# Antibody replacements against a helix-turn-helix regulator

The surface this antibody covers consists mainly of two short helices and the loop between them, on a helix-turn-helix transcriptional regulator from Bacillota. Tyrosines and aliphatic side chains lie there among charged groups of both signs.

Target sequence: MLTFDPLWETMKRKKISQYALIKEYGVSTGTLDALRKNRSITLNTLNDLCNILQCDVSDIIQFTPDEKE

Starting antibody Fv: VH: QVQLVQSGAEVKKPGASVKVSCKGSGYDFDYLFMHWVRQAPGQRLEWIGEIFVLDEEAYYNQKFKGRVTLTVDISASTAYMELSSLRSEDTAVYYCAREQLDTDKGEREEVWGQGTLVTVSS VL: DVVMTQSPLSLPVTPGEPASISCRSSQSVRGRRRRNRLNWYLQKPGQSPQLLIYGVSKRASGVPDRFSGSGSGTDFTLKISRVEAEDVGVYYCMQEPPYGATFGQGTKVEIK

Structure prediction before any mutation:
Amino acid sequence: MLTFDPLWETMKRKKISQYALIKEYGVSTGTLDALRKNRSITLNTLNDLCNILQCDVSDIIQFTPDEKE
Amino acid sequence: QVQLVQSGAEVKKPGASVKVSCKGSGYDFDYLFMHWVRQAPGQRLEWIGEIFVLDEEAYYNQKFKGRVTLTVDISASTAYMELSSLRSEDTAVYYCAREQLDTDKGEREEVWGQGTLVTVSS
Amino acid sequence: DVVMTQSPLSLPVTPGEPASISCRSSQSVRGRRRRNRLNWYLQKPGQSPQLLIYGVSKRASGVPDRFSGSGSGTDFTLKISRVEAEDVGVYYCMQEPPYGATFGQGTKVEIK
């Protein structure tokens, strides 16, 4: 399972709000909704987030092995 | 459908404060901006500030220099504008306006409240 | 500070005729990745303002195609191809930098 749990911690550490992502960096509300809900995003979006937040991919996204059913 | 219903007209004395409410309907106050705009009699529209509902982060017109506070109560689907240290020149109709950003189509959805008359008289 | 100047301030019209309103800003508005943020509003008598045009030229939902916006840089125009009786009211342009918003003085459109 891929989640964006690290993203929100990174944003707090970098002092960049979702408001700033929208107003200053032009990140769409649809992208933010996908990030909050751990839905699929493009690699271009991931690249943009790393550039905006000045961080690495591991500061945005986390893998946890899927649970067995 | 989406509607914004504002609180009723108010009459205030100079130096008092007023808090205008703006209740939404139709959906949650997530991913949207609530703007506040006023119009003094015979004057143009004047932007007061905005609040991003999800973060509860506000930005204010510097003309109001800390006299304005924008808040939201997400569970009540209600936004508030409080204006303190009222003066006679604050007599105006105060509007809330909801902006929803649609990033996929580039469409802007915008709904205005009915307005709240605030009269400041000595 | 951005100053928005509208022309004319009063516009008497005959139904069926075209109308044009100009808006000039004291400076161009740009964010890092944001588009031009110039909107047009109509405030009909006794009513709240309503959005007509956003992003210079995009019509808001439900706005008839007789309304069109154009312009670039600091000069913008709202056109009504054929004015109807329900089009009376005060028209405002509004410029949105990344933070804030500034309205023009308004143009009062009324039937001759």

All structures and outcomes here are computed predictions, untested by experiment. HC and LC mark the antibody's heavy and light chains, each numbered sequentially, and residues without either mark belong to the target.

At the start, both chains gather around target Tyr19 and Lys23, the light chain reaches Glu24 and Tyr25, and HC Tyr31 lies against the second helix.

## The heavy-chain face and neighboring CDR-L3

What does HC Leu101Ile do in CDR-H3?

By the score, this candidate is level with its parent, the best design so far, and is not kept. Leucine hydrogen-bonds to target Thr29 through its backbone, whereas isoleucine only grazes that residue. The bond appears to be dispensable.

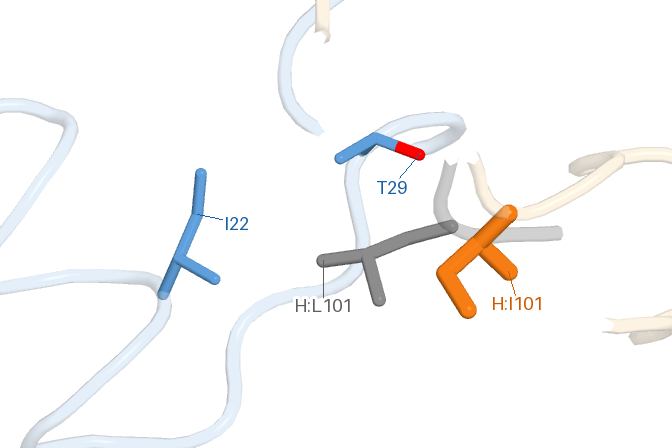
HC Leu101Ile is shown with the old side chain gray, the new one orange, and target Ile22 and Thr29 blue. Throughout, dashed lines are the polar contacts of just the one model drawn; the text counts only contacts that most of the models share.

How does HC Tyr59His fare in CDR-H2?

It scores about the same, so the parent stays. Histidine rests against target Tyr19, which tyrosine only brushed, but HC Asp55 loses its hydrogen bond to the Tyr19 backbone. Such gains and losses may cancel.

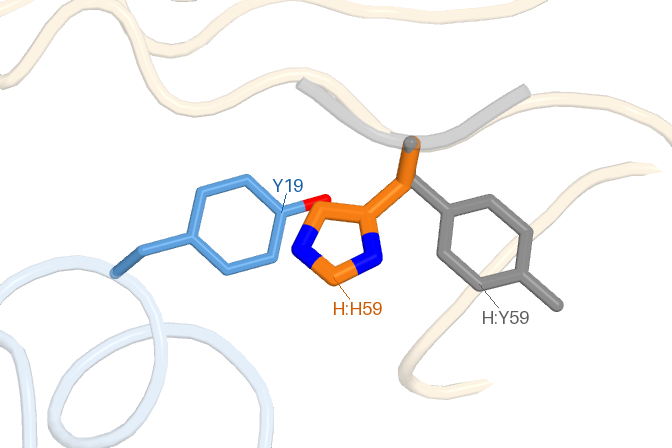
HC Tyr59His appears beside target Tyr19.

What follows from HC Tyr31Trp in CDR-H1 together with LC Glu96Asp in CDR-L3?

The pair is far superior by the score and becomes the parent. Tryptophan gives up tyrosine's hydrogen bonds to target Arg36 and the Leu32 backbone, but still covers Thr29, Leu32, Asp33 and Arg36, and adds Gln18. Its broader ring plausibly spans the two helices better. Elsewhere, HC Glu99 gains a salt bridge to Lys23. Neither acid at LC 96 contacts the target steadily, though this candidate alone cannot apportion the credit.

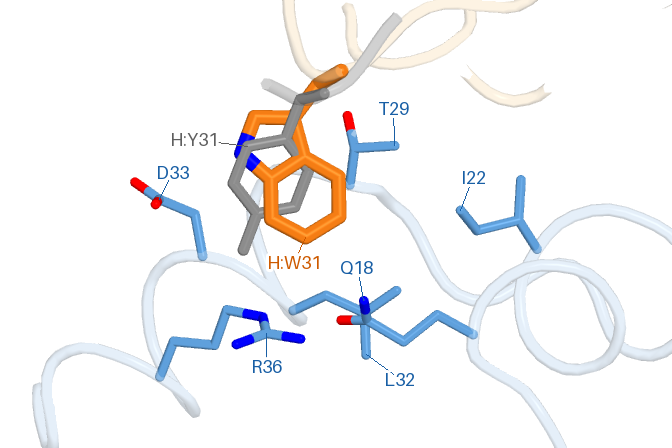
HC Tyr31Trp is shown among target Gln18, Ile22, Thr29, Leu32, Asp33 and Arg36.

And LC Gly100Thr, further along CDR-L3?

This candidate is superior by the score, and the replacement is carried forward. Neither residue has a lasting target contact, so any effect is presumably indirect, perhaps through threonine restricting the loop's flexibility. HC Trp31 now also reaches Ile22, while LC Arg33 loses a salt bridge to Asp48.

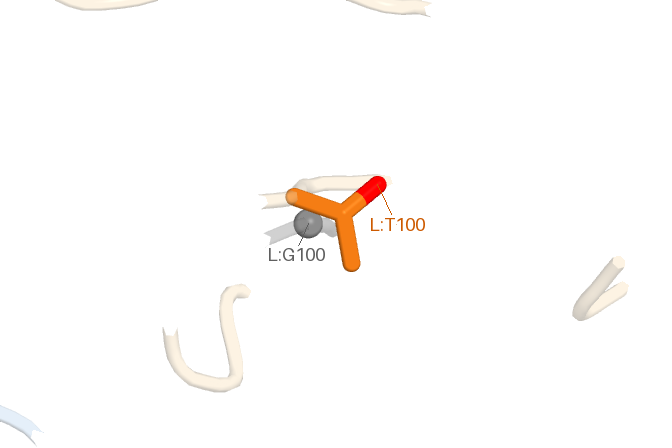
LC Gly100Thr is shown with no target residue near enough to draw.

## The heavy chain's aromatic contacts

What happens with HC Phe52Leu in CDR-H2 plus HC Gln100Tyr in CDR-H3?

The result is far inferior by the score and is set aside. Phenylalanine lay against target Tyr19 and Ile22; leucine meets Gln18 and Tyr19, and the antibody shifts on the target. The new tyrosine just skims Thr29, where glutamine had no stable contact. HC Trp31 also leaves Ile22, so poorer coverage of that hydrophobic residue may contribute.

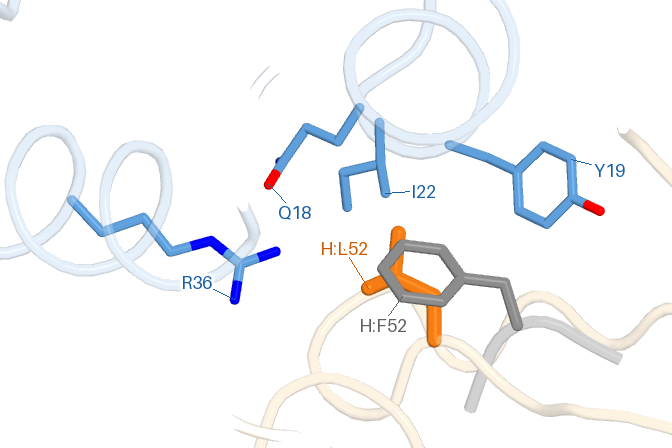
HC Phe52Leu appears with target Gln18, Tyr19, Ile22 and Arg36.

What if HC Trp31Tyr restores the starting residue?

By the score it is inferior, and tryptophan stays. Tyrosine hydrogen-bonds to target Arg36 and the backbones of Thr29 and Asp33, but its packing shrinks to Ile22, Thr29 and Leu32. This single replacement suggests that broad coverage is worth more here than added hydrogen bonds.

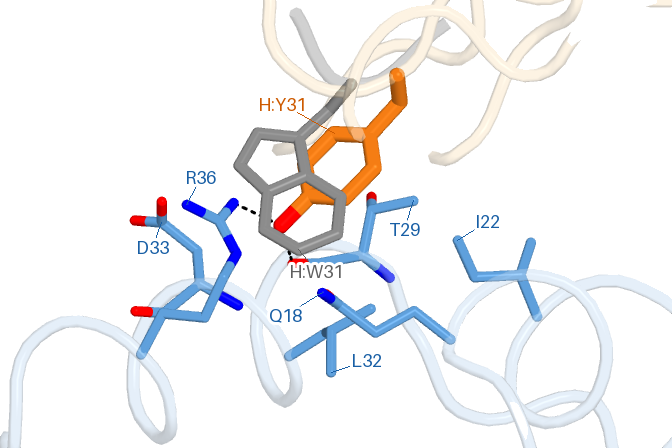
HC Trp31Tyr is drawn against target Gln18, Ile22, Thr29, Leu32, Asp33 and Arg36.

## The CDR-L3 prolines

How does LC Pro98Leu compare with the parent?

It is far inferior by the score and is dropped. Proline sits against target Lys23 and Glu24, whereas leucine touches Tyr19, Ala20 and Glu24. The HC Glu99 salt bridge to Lys23 disappears, although others form elsewhere. Proline's ring constrains the backbone and may maintain a loop shape that leucine cannot.

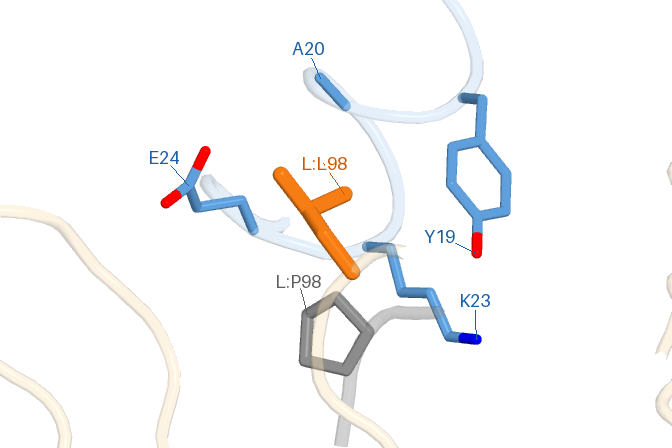
LC Pro98Leu is shown beside target Tyr19, Ala20, Lys23 and Glu24.

What about LC Pro97Tyr combined with LC Pro98Leu?

The parent stays, as this candidate is also far inferior by the score. LC 97 has no persistent target contact before or after. Leucine keeps proline's partners this time and adds Tyr19, but LC Tyr99 loses both its packing and its hydrogen bond with Glu24. That again fits a role for proline in shaping the loop.

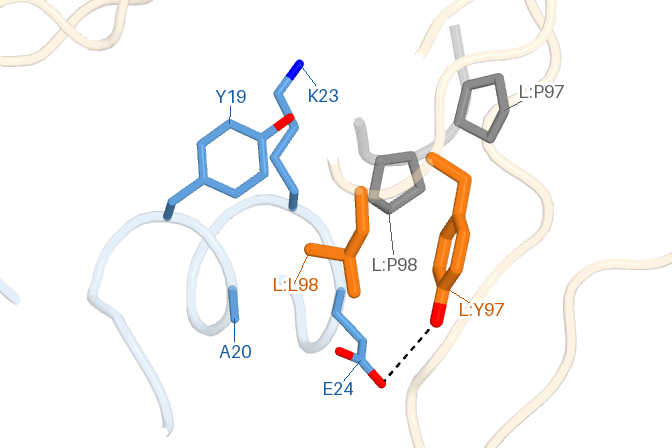
LC Pro97Tyr and LC Pro98Leu appear with target Tyr19, Ala20, Lys23 and Glu24.

## Around the target's tyrosines

Where do HC Tyr59Thr in CDR-H2 and LC Arg32Leu in CDR-L1 leave the design?

They leave it far inferior by the score, and neither is kept. Threonine trades packing against target Tyr19 for a hydrogen bond to it, while leucine loses arginine's contact with Tyr25. Aromatic rings and arginine's flat, charged tip both suit a tyrosine face, so either loss could matter.

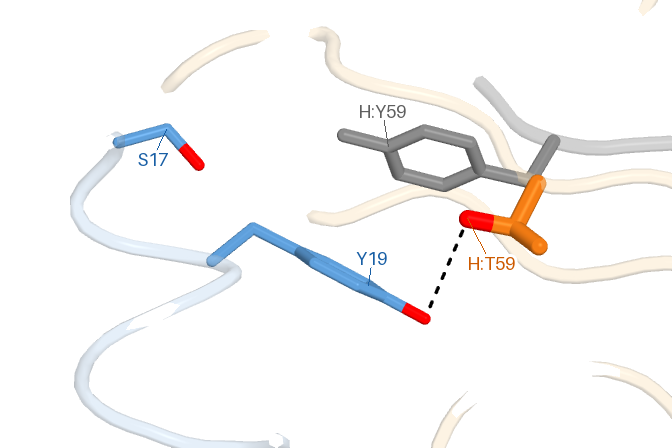
HC Tyr59Thr is drawn near target Ser17 and Tyr19.

What comes of pairing HC Trp31Tyr with HC Glu50Asp in CDR-H2?

This combination is inferior by the score, so the parent stands. Tyrosine hydrogen-bonds to target Arg36 but no longer covers Gln18 or Ile22. Aspartate preserves glutamate's contacts with Tyr19 and loses the Lys23 salt bridge, plausibly because it is shorter. Since HC Trp31Tyr is inferior alone, the aspartate's own cost is unclear.

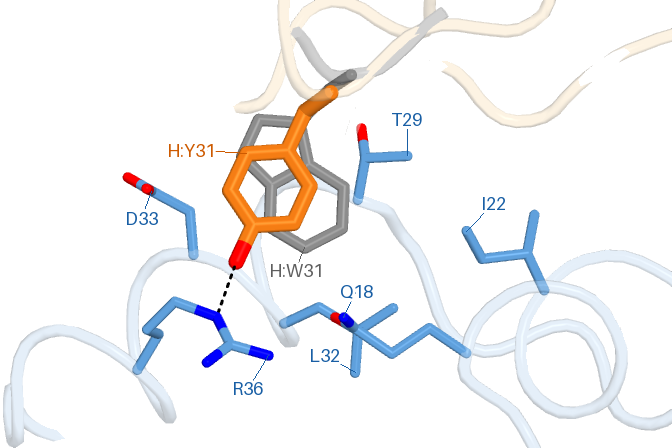
HC Trp31Tyr appears among target Gln18, Ile22, Thr29, Leu32, Asp33 and Arg36.

## CDR-H3 and CDR-H1 near the second helix

What does HC Gln100Tyr do by itself?

The score is essentially unchanged, and the parent is retained. Neither side chain engages the target steadily, and the loss of the HC Glu50 salt bridge to Lys23 is tolerated. This points to HC Phe52Leu, alone or in combination, as the likely source of that earlier pair's large drop.

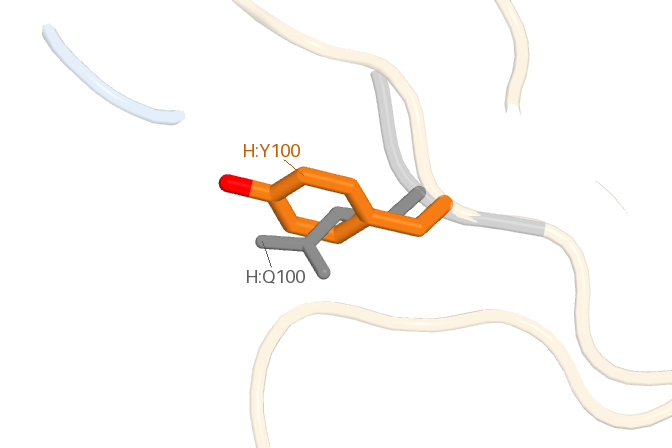
HC Gln100Tyr is shown without target residues, none being close enough.

How does the design respond to HC Leu32Ser in CDR-H1?

It roughly ties with the parent, which stays. Neither leucine nor serine makes a lasting target contact, which may explain why a small polar residue is accepted, even as neighboring HC Trp31 slips off Gln18.

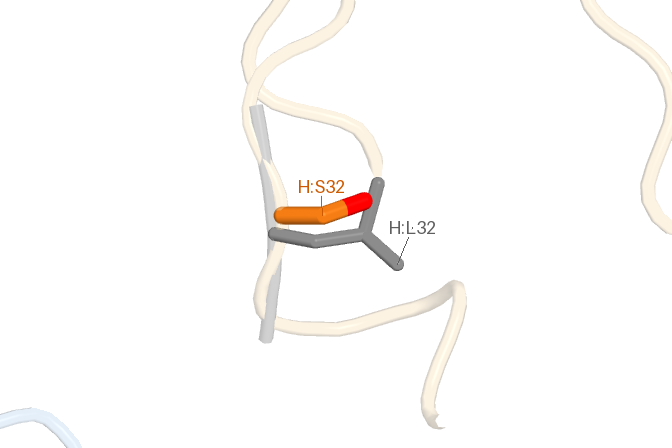
HC Leu32Ser appears with no target residue in drawing range.

And HC Trp31Val, next door?

Valine is far inferior by the score and is not adopted. Of the patch under tryptophan, it covers only target Thr29 and Leu32. Tryptophan, tyrosine and valine thus rank in order of size, consistent with a site that rewards a large, flat side chain.

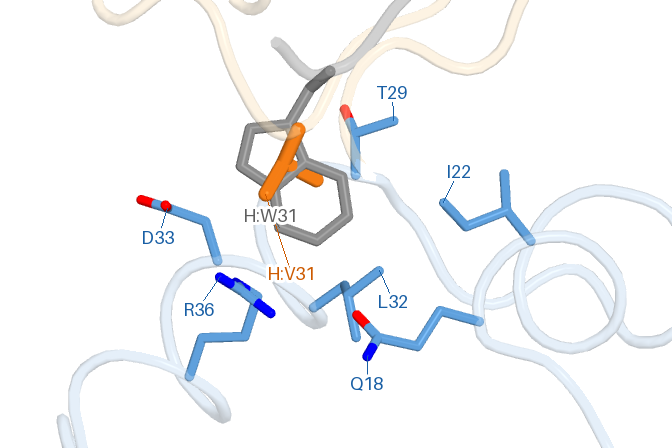
HC Trp31Val is shown facing target Gln18, Ile22, Thr29, Leu32, Asp33 and Arg36.

## The rim at target Lys23 and Glu24

What is the effect of LC Arg34Leu in CDR-L1 with LC Tyr99Val in CDR-L3?

Together they are far inferior by the score and are discarded. LC Tyr99 lay against target Tyr19 and Glu24, hydrogen-bonding to the former through its backbone and the latter through its side chain; valine retains none of this. Leucine also lacks steady contact, but arginine only grazed Gly26, making the tyrosine the likelier source of the drop.

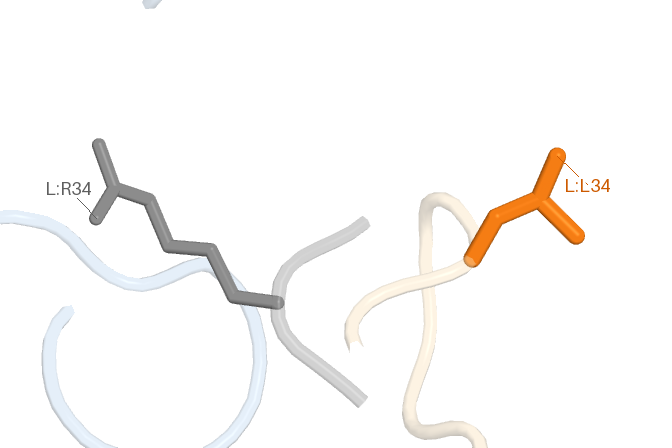
LC Arg34Leu is shown with the old antibody overlaid on the new pose and no target residue near enough to draw.

How do HC Glu99Ile in CDR-H3 and LC Pro98Leu perform together?

By the score they are far inferior, leaving the parent in place. Uncharged isoleucine loses glutamate's salt bridge to target Lys23, while leucine adds Tyr19 to proline's contacts. HC Phe33 and HC Phe52 both come away from Ile22. LC Pro98Leu is very costly alone, so the salt bridge's value remains uncertain.

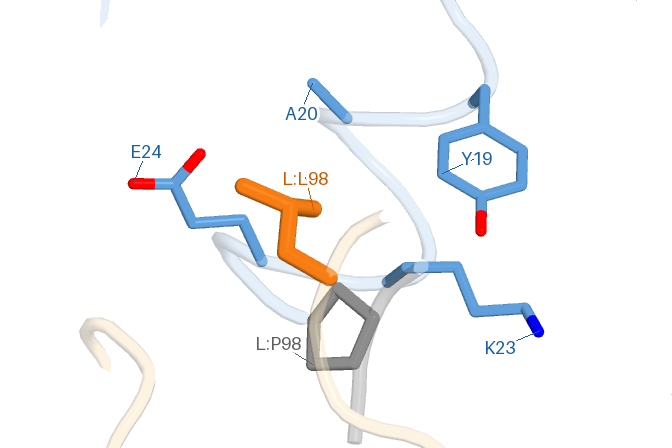
LC Pro98Leu is drawn with target Tyr19, Ala20, Lys23 and Glu24.

What do LC Arg34Gln and LC Tyr99Trp bring?

The candidate is inferior by the score and is not kept. Glutamine makes only glancing contacts, as arginine did. Tryptophan preserves the packing and backbone hydrogen bond with target Tyr19 but loses Glu24. Keeping an aromatic ring may explain the milder drop than with valine, although the accompanying replacements differ.

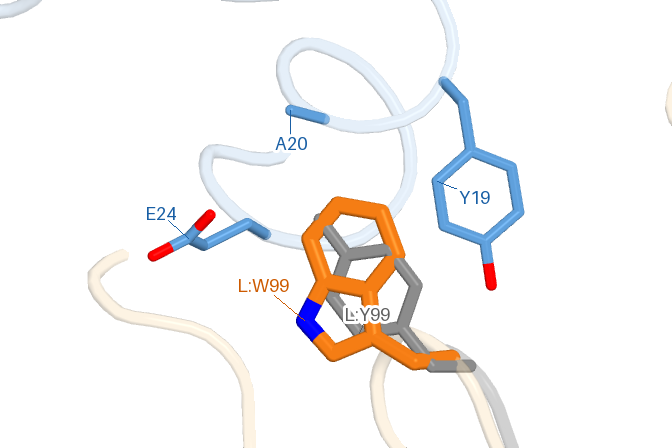
LC Tyr99Trp appears beside target Tyr19, Ala20 and Glu24.

## The interface as a whole

The best design carries HC Tyr31Trp, LC Glu96Asp and LC Gly100Thr. It is far superior to the start by the score, and its interface is predicted with confidence.

Final sequences: VH: QVQLVQSGAEVKKPGASVKVSCKGSGYDFDWLFMHWVRQAPGQRLEWIGEIFVLDEEAYYNQKFKGRVTLTVDISASTAYMELSSLRSEDTAVYYCAREQLDTDKGEREEVWGQGTLVTVSS VL: DVVMTQSPLSLPVTPGEPASISCRSSQSVRGRRRRNRLNWYLQKPGQSPQLLIYGVSKRASGVPDRFSGSGSGTDFTLKISRVEAEDVGVYYCMQDPPYTATFGQGTKVEIK

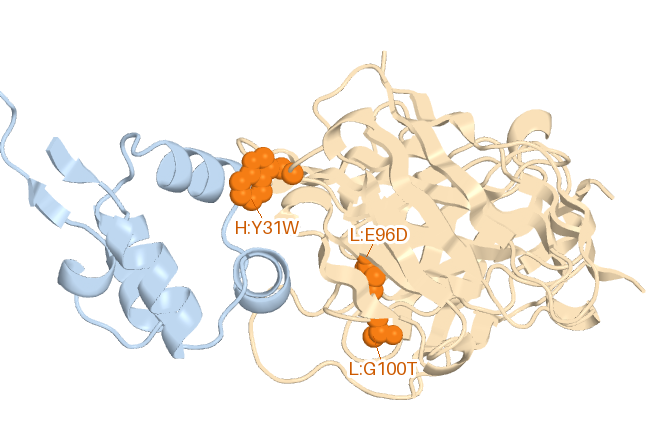
The final complex shows the target in pale blue and the antibody in pale orange, with changed side chains as orange spheres.

The predictions favor a broad aromatic side chain at HC 31, with tryptophan the best tried, bridging the target's two helices. Around Tyr19 and Ile22, the favored design keeps rings at HC Phe33, HC Phe52 and HC Tyr59, where histidine also serves. Its acids HC Glu50 and HC Glu99 meet Lys23, though neither salt bridge is shown to be essential. In CDR-L3, the predictions favor proline at LC 98, a tyrosine at LC 99 reaching both Tyr19 and Glu24, and threonine over glycine at LC 100.

They argue against shrinking HC 31 or putting leucine at LC 98. Less certainly, because the evidence comes from paired replacements, they also discourage removing the rings around Tyr19 or the LC Arg32 contact with Tyr25.